# Single replacements in a nanobody modelled against a cyanobacterial PIN domain

The target was a PIN domain-containing protein from Cyanophyceae, and the sequence used may represent one domain of it.

Target sequence: MIKAIIADTIPLYALVDSSDQYYGKARSELLKIQQLKIQVIIPYPIALECYSLVLYRLGNQNAHRFAQQIKDSAQLIQPTNEDYHLAWQKIKQYSDQKITLFDAVTATISQRLNYPVWTYDYHFDLMSIPIWRDS

The binder was a 120-residue nanobody (VHH), numbered sequentially along its chain rather than by an antibody convention.

Starting design: QVQLVETGGGLVQAGGSLRLSCAASGNTISIYDMGWFRQAPGKQRELVAAINRHGSTFYADSVKGRFTISRDNTKGSVYLQMNSLKPEDTAVYYCAAFELTLLKLQVHYWGRGTQVTVSS

Predicted starting complex, target first:
């Protein structure tokens, strides 16, 4: 039984933007996450990245609502100094790939906590990070 | 304030079909996501199907391919077409108006429920 997942920006953003290609998929998966009582863990860098996207694309009101909903519903965690050190090493290890530091730090947290990542980004497969999928 | 009333339940043989209807009264339901939950004896209430205000649908794995949810905002109604019914589908079915926030499901209104019994 999976107790928790590490959220990436892609599904989080898709939940709030009805024009996003993953809007329906992300909302369907959230209903499954709720049904299974899986805890959603959000690294602070991911929360900051997603908030910035919501602010820039959808405006102040939506961004403030997004921030409140994260605080009400998710466990926010700070990466450790070691998490960031290992994230830089992942960037070097996969230097032939366009992997963001956001992705890299999320991958290190997933490895440290031993929880799969909730994402639609194939780079996590390339880094051999387990991805949570609704089948 | 919204009141939800389910109809269409009853006794049906395995393999049969039923169509549940949920009529809303009071305020408009067009601003809510709508869903059907069910509760079998001795079990917790579970989400069966949902349809958001934009028409996107969700189905529990146990009913996918057999059940179809739809909504008619002009009539204020939500429907659940149930095909290929099995004895394990026997439960009280509840209509619900809810909001799906970023990471939280909040039901604002529940119906009173309608019994569906599937005999083998």
């Amino acid at each position: 039984m999976i107790k928790a997942i590490i959220a990436d920006t892609i599904p989080l953003y898709a939940l709030v933007d009805s024009s996003d290609q993953y809007y329906g998929k992300a909302r369907s998966e959230l209903l499954k996450i709720q049904q299974l009582k899986i805890q959603v863990i959000i690294p602070y860098p991911i929360a900051l990245e997603c908030y910035s996207l919501v602010l820039y694309r959808l405006g102040n009101q939506n961004a403030h609502r997004f921030a409140q909903q994260i605080k009400d519903s998710a466990q926010l965690i700070q990466p450790t100094n070691e998490d960031y050190h290992l994230a830089w090493q992942k960037i070097k290890q996969y230097s032939d790939q366009k992997i963001t530091l956001f992705d890299a730090v999320t991958a290190t947290i997933s490895q440290r906590l031993n929880y799969p990542v909730w994402t639609y980004d194939y780079h996590f497969d390339l880094m051999s990070i387990p991805i949570w999928r609704d089948s | 304030q919204v009141q939800l009333v389910e109809t269409g339940g009853g006794l049906v043989q395995a393999g049969g079909s039923l169509r549940l209807s949920c009529a809303a009264s009071g305020n408009t339901i067009s601003i809510y996501d709508m869903g059907w939950f069910r509760q079998a004896p001795g079990k917790q209430r579970e989400l069966v199907a949902a349809i958001n205000r934009h028409g996107s649908t969700f189905y529990a794995d146990s009913v996918k391919g057999r059940f179809t949810i739809s909504r008619d905002n002009t009539k204020g109604s939500v429907y659940l077409q149930m095909n290929s019914l099995k004895p394990e589908d026997t439960a009280v079915y509840y209509c619900a108006a809810f909001e799906l926030t970023l990471l939280k499901l909040q039901v604002h209104y529940w119906g009173r429920g309608t019994q569906v019994t599937v005999s083998s």

The site on the target was mostly helical. Helices supplied the nonpolar L12, L15, V16, L30, L31, F66 and I70, along with the polar or charged R27, S28, K32, Q34, Q35, Q69 and S73. Strands contributed V40 and I42, and loops K37, A74 and W118.

All structures and outcomes described here reflect computed predictions of the interface, and none was measured in a laboratory. Each design carried one replacement and was compared with the working design, meaning the best obtained up to that point.

## CDR2 and the tip of CDR3

F58M replaced a CDR2 phenylalanine that lay against target S28, L31 and K32. The resulting binder was predicted to underperform the working design by a wide margin. It could not be placed on the target with confidence. Methionine is also nonpolar, but its flexible chain may have been a poor substitute for a flat ring covering L31 and the stem of K32.

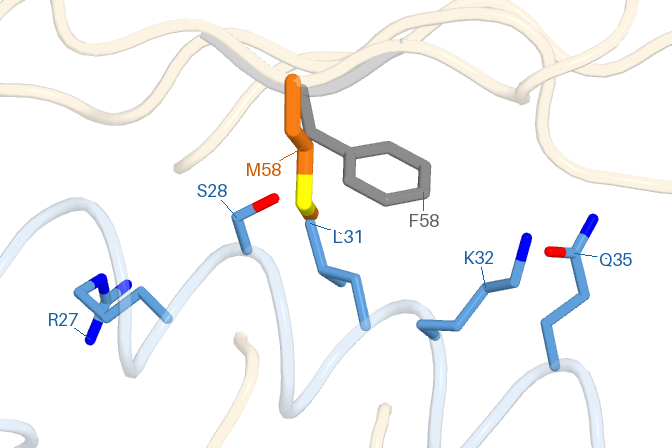
F58M laid onto the earlier design's pose near target R27, S28, L31, K32 and Q35, with the old side chain gray, the new one orange and target residues blue. Dashes in these pictures mark polar contacts in a single prediction; the text goes by what most predictions agree on, which may be fewer bonds.

L102Y altered a CDR3 leucine that touched target L15, F66, Q69 and I70 and hydrogen-bonded to Q69 through its backbone. The modelled interface was likely worse than that of the working design. No reliable pose emerged. The hydroxyl at the far end of the ring may have reached into nonpolar surroundings without finding a partner.

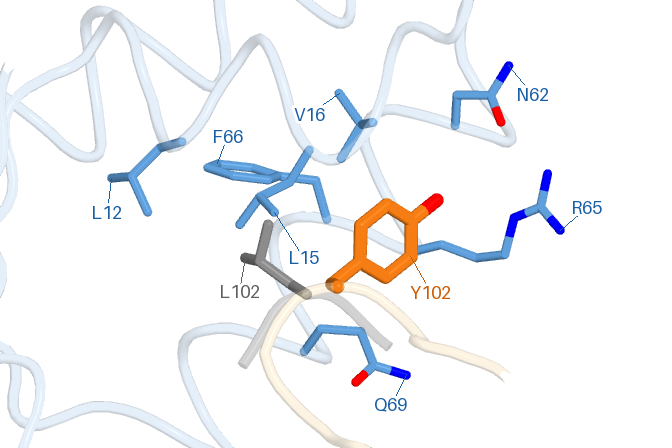
L102Y with target L12, L15, V16, N62, R65, F66 and Q69.

H54K exchanged a CDR2 histidine that rested on target Y23. Applied to this binder, it was predicted to be about neutral for binding and was not retained. The lysine made no consistent contact, and the contacts of binder F58 with target S28 and of binder L103 with target S73 also lapsed. The histidine's contact with Y23 thus appeared dispensable.

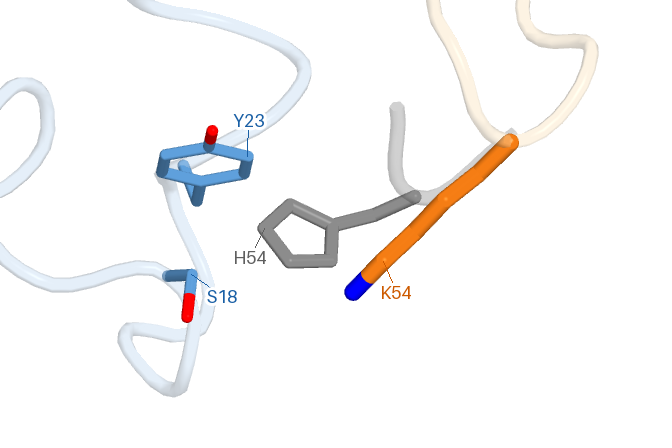
H54K with target S18 and Y23.

A50G removed the methyl group of a CDR2 alanine that only grazed target L31. In the prediction, this binder underperformed the working design. Its position on the target was uncertain. So marginal a contact hardly explained the loss, although glycine may have loosened the backbone or left a gap beside L31.

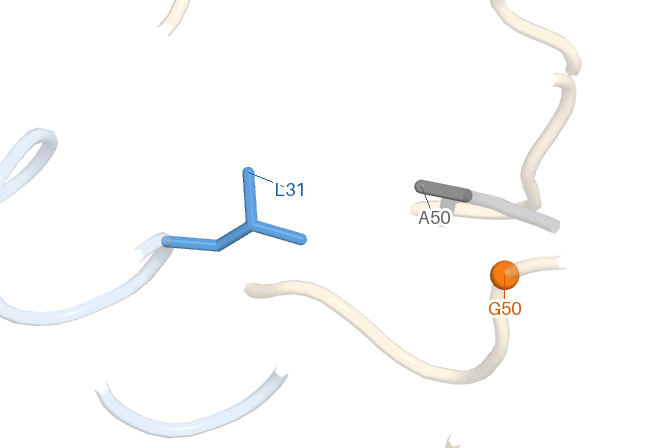
A50G with target L31.

L102N put a polar amide in place of the leucine contacting target L15, F66, Q69 and I70. Its predicted interface was likely poorer than the working design's. The model did not settle on a binding arrangement. Asparagine is close to leucine in size, but shielding its amide from water against these mostly nonpolar residues was probably costly.

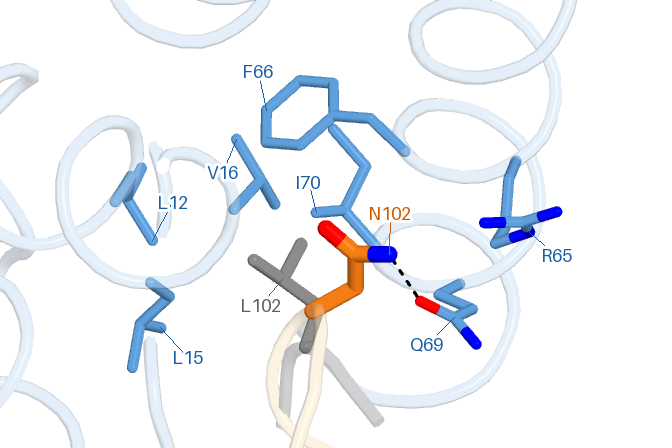
L102N with target L12, L15, V16, R65, F66, Q69 and I70.

L102T substituted a short, branched, hydroxyl-bearing side chain for the same leucine. The replacement was predicted to be roughly neutral for binding, and leucine was kept. Threonine no longer reached target L15 or I70, but it still touched F66 and Q69, preserved the backbone hydrogen bond and formed a further hydrogen bond to Q69.

Elsewhere, binder L103 gained target L12 and I70 while losing S73, binder Q44 met target K37, and binder H54 and F58 parted from target Y23 and S28, respectively. The added hydrogen bond and the shift of L103 may have offset the smaller side chain.

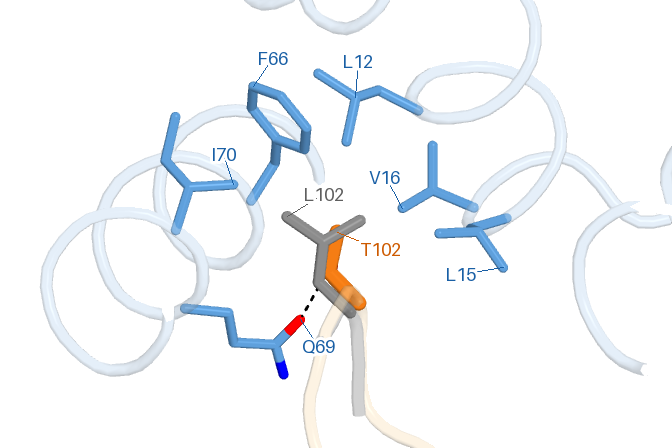
L102T with target L12, L15, V16, F66, Q69 and I70.

L102F placed an aromatic ring where the leucine met target L15, F66, Q69 and I70. This binder was predicted to outperform the working design by a large margin, and it became the new working design. The ring retained those neighbours and extended to L12 and V16, although the backbone hydrogen bond to Q69 was no longer seen.

Binder A60 and L105 came into contact with target Q35 and Q34, respectively, and binder D61 no longer lay near the like-charged target D134. The contacts of binder H54 with Y23 and F58 with S28 were lost. Phenylalanine probably filled the hydrophobic pocket more completely than leucine, without the burden of tyrosine's hydroxyl.

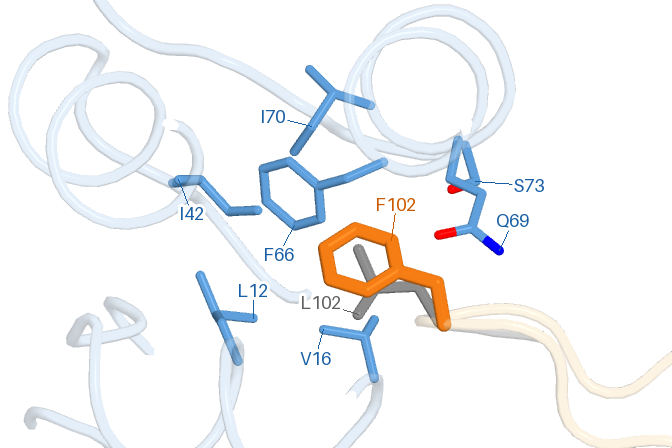
L102F with target L12, V16, I42, F66, Q69, I70 and S73.

## The surface around target L31 and Q34

L100F, made on the L102F background, enlarged a CDR3 leucine that sat against target R27, L30 and L31 and formed a backbone hydrogen bond to R27. The computed interface was likely far worse than that of the working design. No dependable pose was obtained. The ring may have been the wrong shape for this stretch of helix, even though one had suited the pocket two positions along the loop.

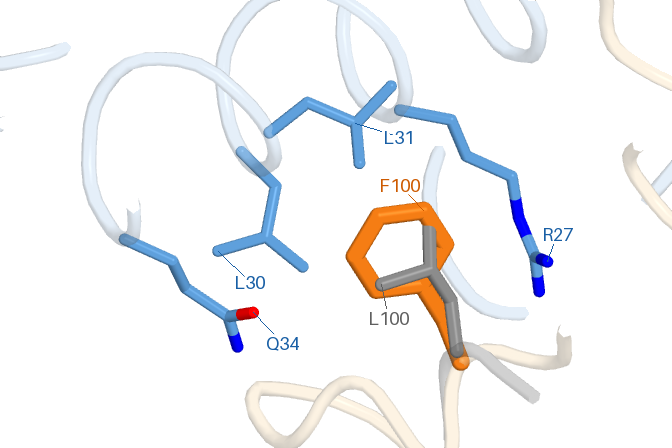
L100F with target R27, L30, L31 and Q34.

A50I introduced a larger, branched side chain at the alanine on the fringe of target L31. It was predicted to be strongly detrimental to binding. The binder could not be positioned reliably. Binder L47, F58, F98 and L100 already surrounded L31, so isoleucine may have crowded them. Together with the glycine result, this suggested room for a methyl group and little more.

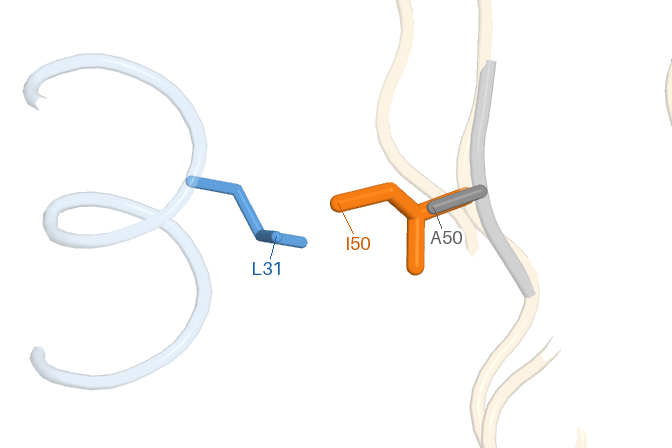
A50I laid onto the earlier design's pose, with target L31.

L105S shortened a CDR3 leucine that leaned on target Q34 and made the position polar. The binder was expected to fall far short of the working design. The prediction gave no trustworthy arrangement of the complex. Serine may have been too small to cover the glutamine's aliphatic portion or to support the loop as leucine did.

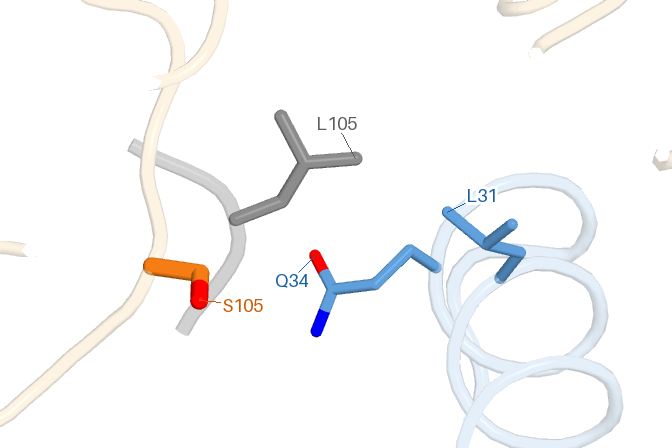
L105S laid onto the earlier design's pose, with target L31 and Q34.

L105F exchanged the same leucine beside target Q34 for a larger nonpolar residue. Its modelled interface was likely much worse than the working design's. Again the pose was unresolved. Hydrophobicity alone appeared insufficient here, and a rigid ring may not have fitted the space available to leucine.

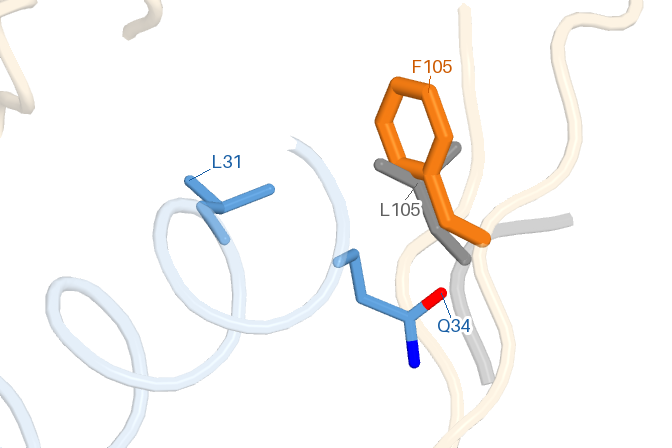
L105F with target L31 and Q34.

F58W expanded the CDR2 ring, which in the working design contacted target L31 and K32. Applied to this binder, it was predicted to be highly unfavorable for binding. The model was unsure where the binder belonged. Since methionine had also fared badly, the position seemed to depend on phenylalanine's particular size and shape, with the indole perhaps too broad.

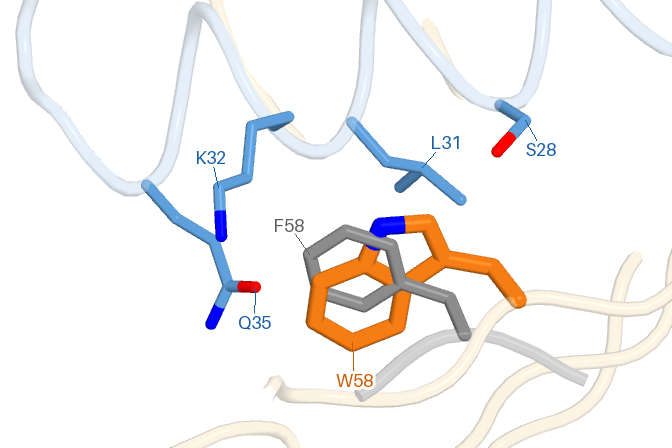
F58W with target S28, L31, K32 and Q35.

## CDR3 between target Q69 and the R27–Q34 helix, and a CDR2 serine

T101D placed a carboxylate at a CDR3 threonine that only brushed target Q69. The binder was predicted to outperform the working design and took its place, now carrying T101D/L102F. The aspartate formed a hydrogen bond to Q69, while binder K104 lost a contact with target S73. A carboxylate is a good acceptor for a glutamine amide, and this bond plausibly secured the loop at the rim of the pocket holding binder F102.

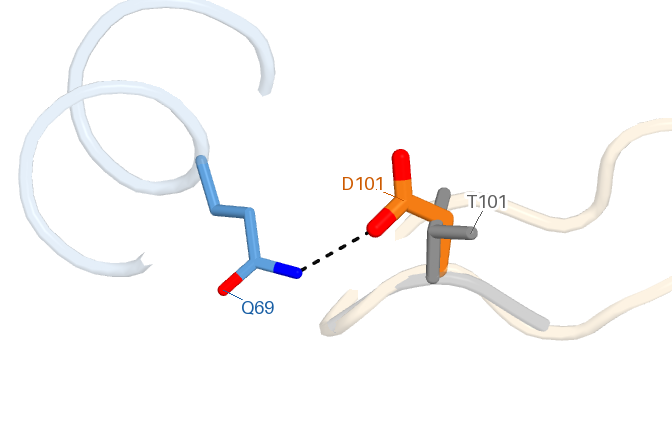
T101D with target Q69.

S56G removed the side chain of a CDR2 serine that had no persistent contact with the target. The predicted interface was likely worse than that of the working design. Glycine likewise stayed clear of the target, and binder K104 regained its contact with target S73. The contacts did not account for the decline, which may have reflected a more flexible CDR2.

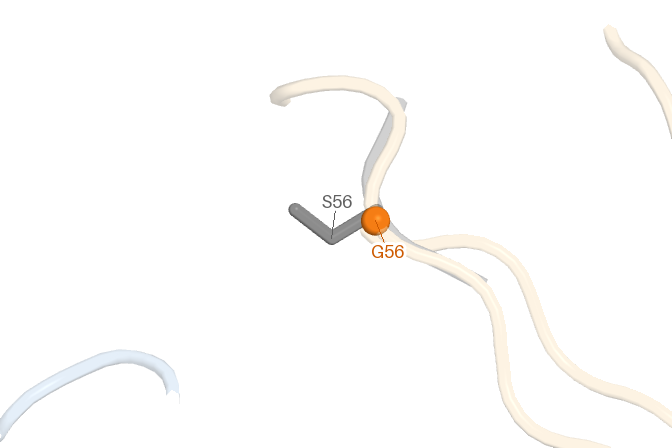
S56G, with no target residue close enough to be drawn.

L105W brought the largest aromatic side chain to the leucine resting on target Q34. It was predicted to be severely detrimental to binding. No convincing pose was found. With serine, phenylalanine and tryptophan all disfavored, the position appeared to call for a medium-sized aliphatic residue. Such sensitivity was hard to explain by the Q34 contact alone and may also have involved the shape of CDR3.

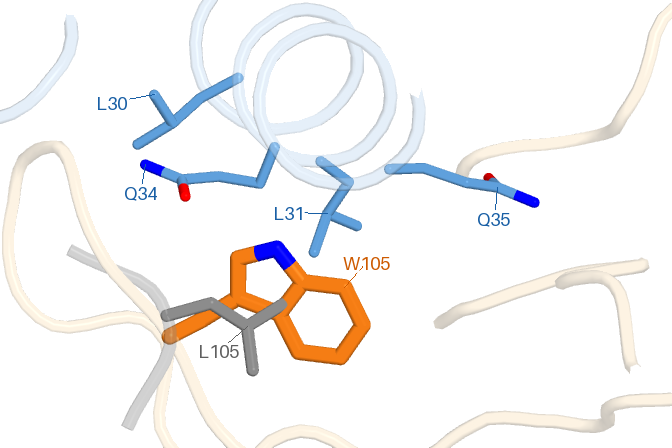
L105W with target L30, L31, Q34 and Q35.

D101P replaced the aspartate that hydrogen-bonded to target Q69. In the prediction, this binder greatly underperformed the working design. Its placement was indeterminate. Proline cannot reproduce the carboxylate's hydrogen bond, and it also restricts the backbone, which may have displaced the flanking L100 and F102 of the binder.

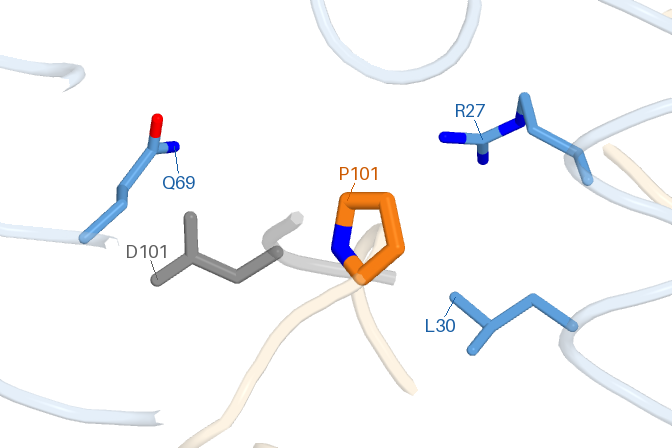
D101P laid onto the earlier design's pose, with target R27, L30 and Q69.

L100S substituted a small polar residue for the leucine lying across target R27, L30 and L31. The computed interface was likely far poorer than the working design's. The complex could not be modelled with confidence. Serine presumably left the two target leucines and the stem of the arginine without adequate nonpolar cover.

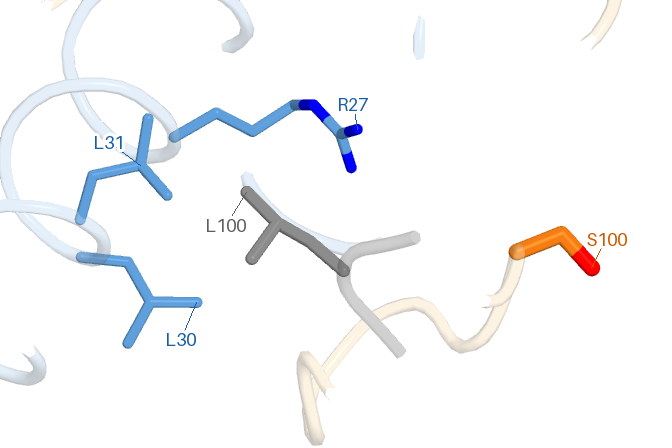
L100S laid onto the earlier design's pose, with target R27, L30 and L31.

L100M exchanged that leucine, with its contacts to target R27, L30 and L31, for an unbranched side chain of similar volume. It was predicted to be strongly detrimental to binding. Methionine touched the same residues, so the contacts did not explain the outcome. Taken with the phenylalanine and serine results, it suggested that leucine's compact, branched shape mattered as well as its hydrophobicity.

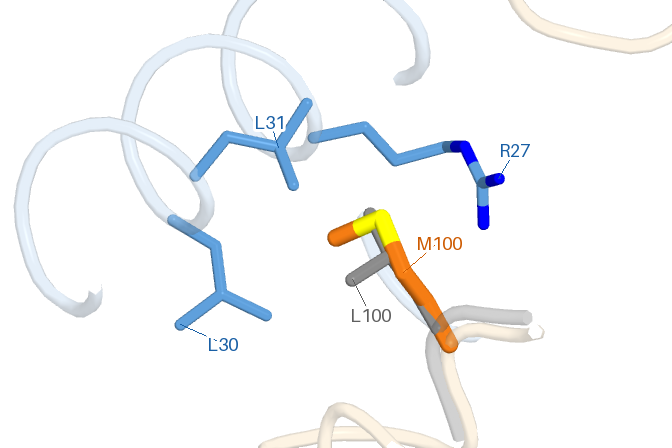
L100M with target R27, L30 and L31.

## The complete interface

The best design overall was T101D/L102F. It was predicted to be far better than the starting design, although confidence in its modelled interface was only moderate.

Final design: QVQLVETGGGLVQAGGSLRLSCAASGNTISIYDMGWFRQAPGKQRELVAAINRHGSTFYADSVKGRFTISRDNTKGSVYLQMNSLKPEDTAVYYCAAFELDFLKLQVHYWGRGTQVTVSS

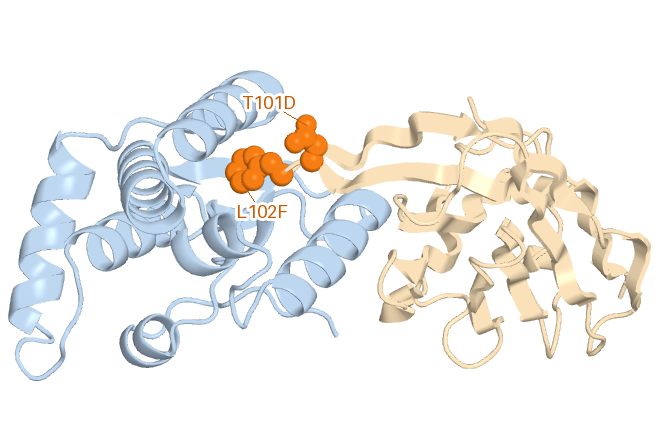
The whole final complex, with the target pale blue, the binder pale orange and the side chains that differ from the start shown as orange spheres.

The predictions favored a binder that engaged two nonpolar regions of the target. The pocket of L12, L15, V16, F66 and I70 was best served by phenylalanine at binder position 102, with aspartate at 101 hydrogen-bonding to Q69 at its rim. The helix bearing L31 favored leucine at 100, phenylalanine at 58, alanine at 50 and, against Q34, leucine at 105.

Other modelled contacts went untested. Binder L47 and F98 adjoined target L31, A60 and F58 touched Q35, and L103 lay against V40 and A74 with a backbone hydrogen bond to Q34. Binder D33 and D61 formed salt bridges with target R27 and K32, respectively, while binder R53 sat near the like-charged R27.

The predictions disfavored tyrosine or asparagine at 102, proline at 101, glycine at 50 or 56, and every change of size or shape tried at 50, 58, 100 and 105. Threonine at 102 merely matched leucine, and lysine at 54 made little difference. Added bulk was favored only in the pocket beside target F66, whereas the surface around L31 and Q34 favored keeping the existing fit.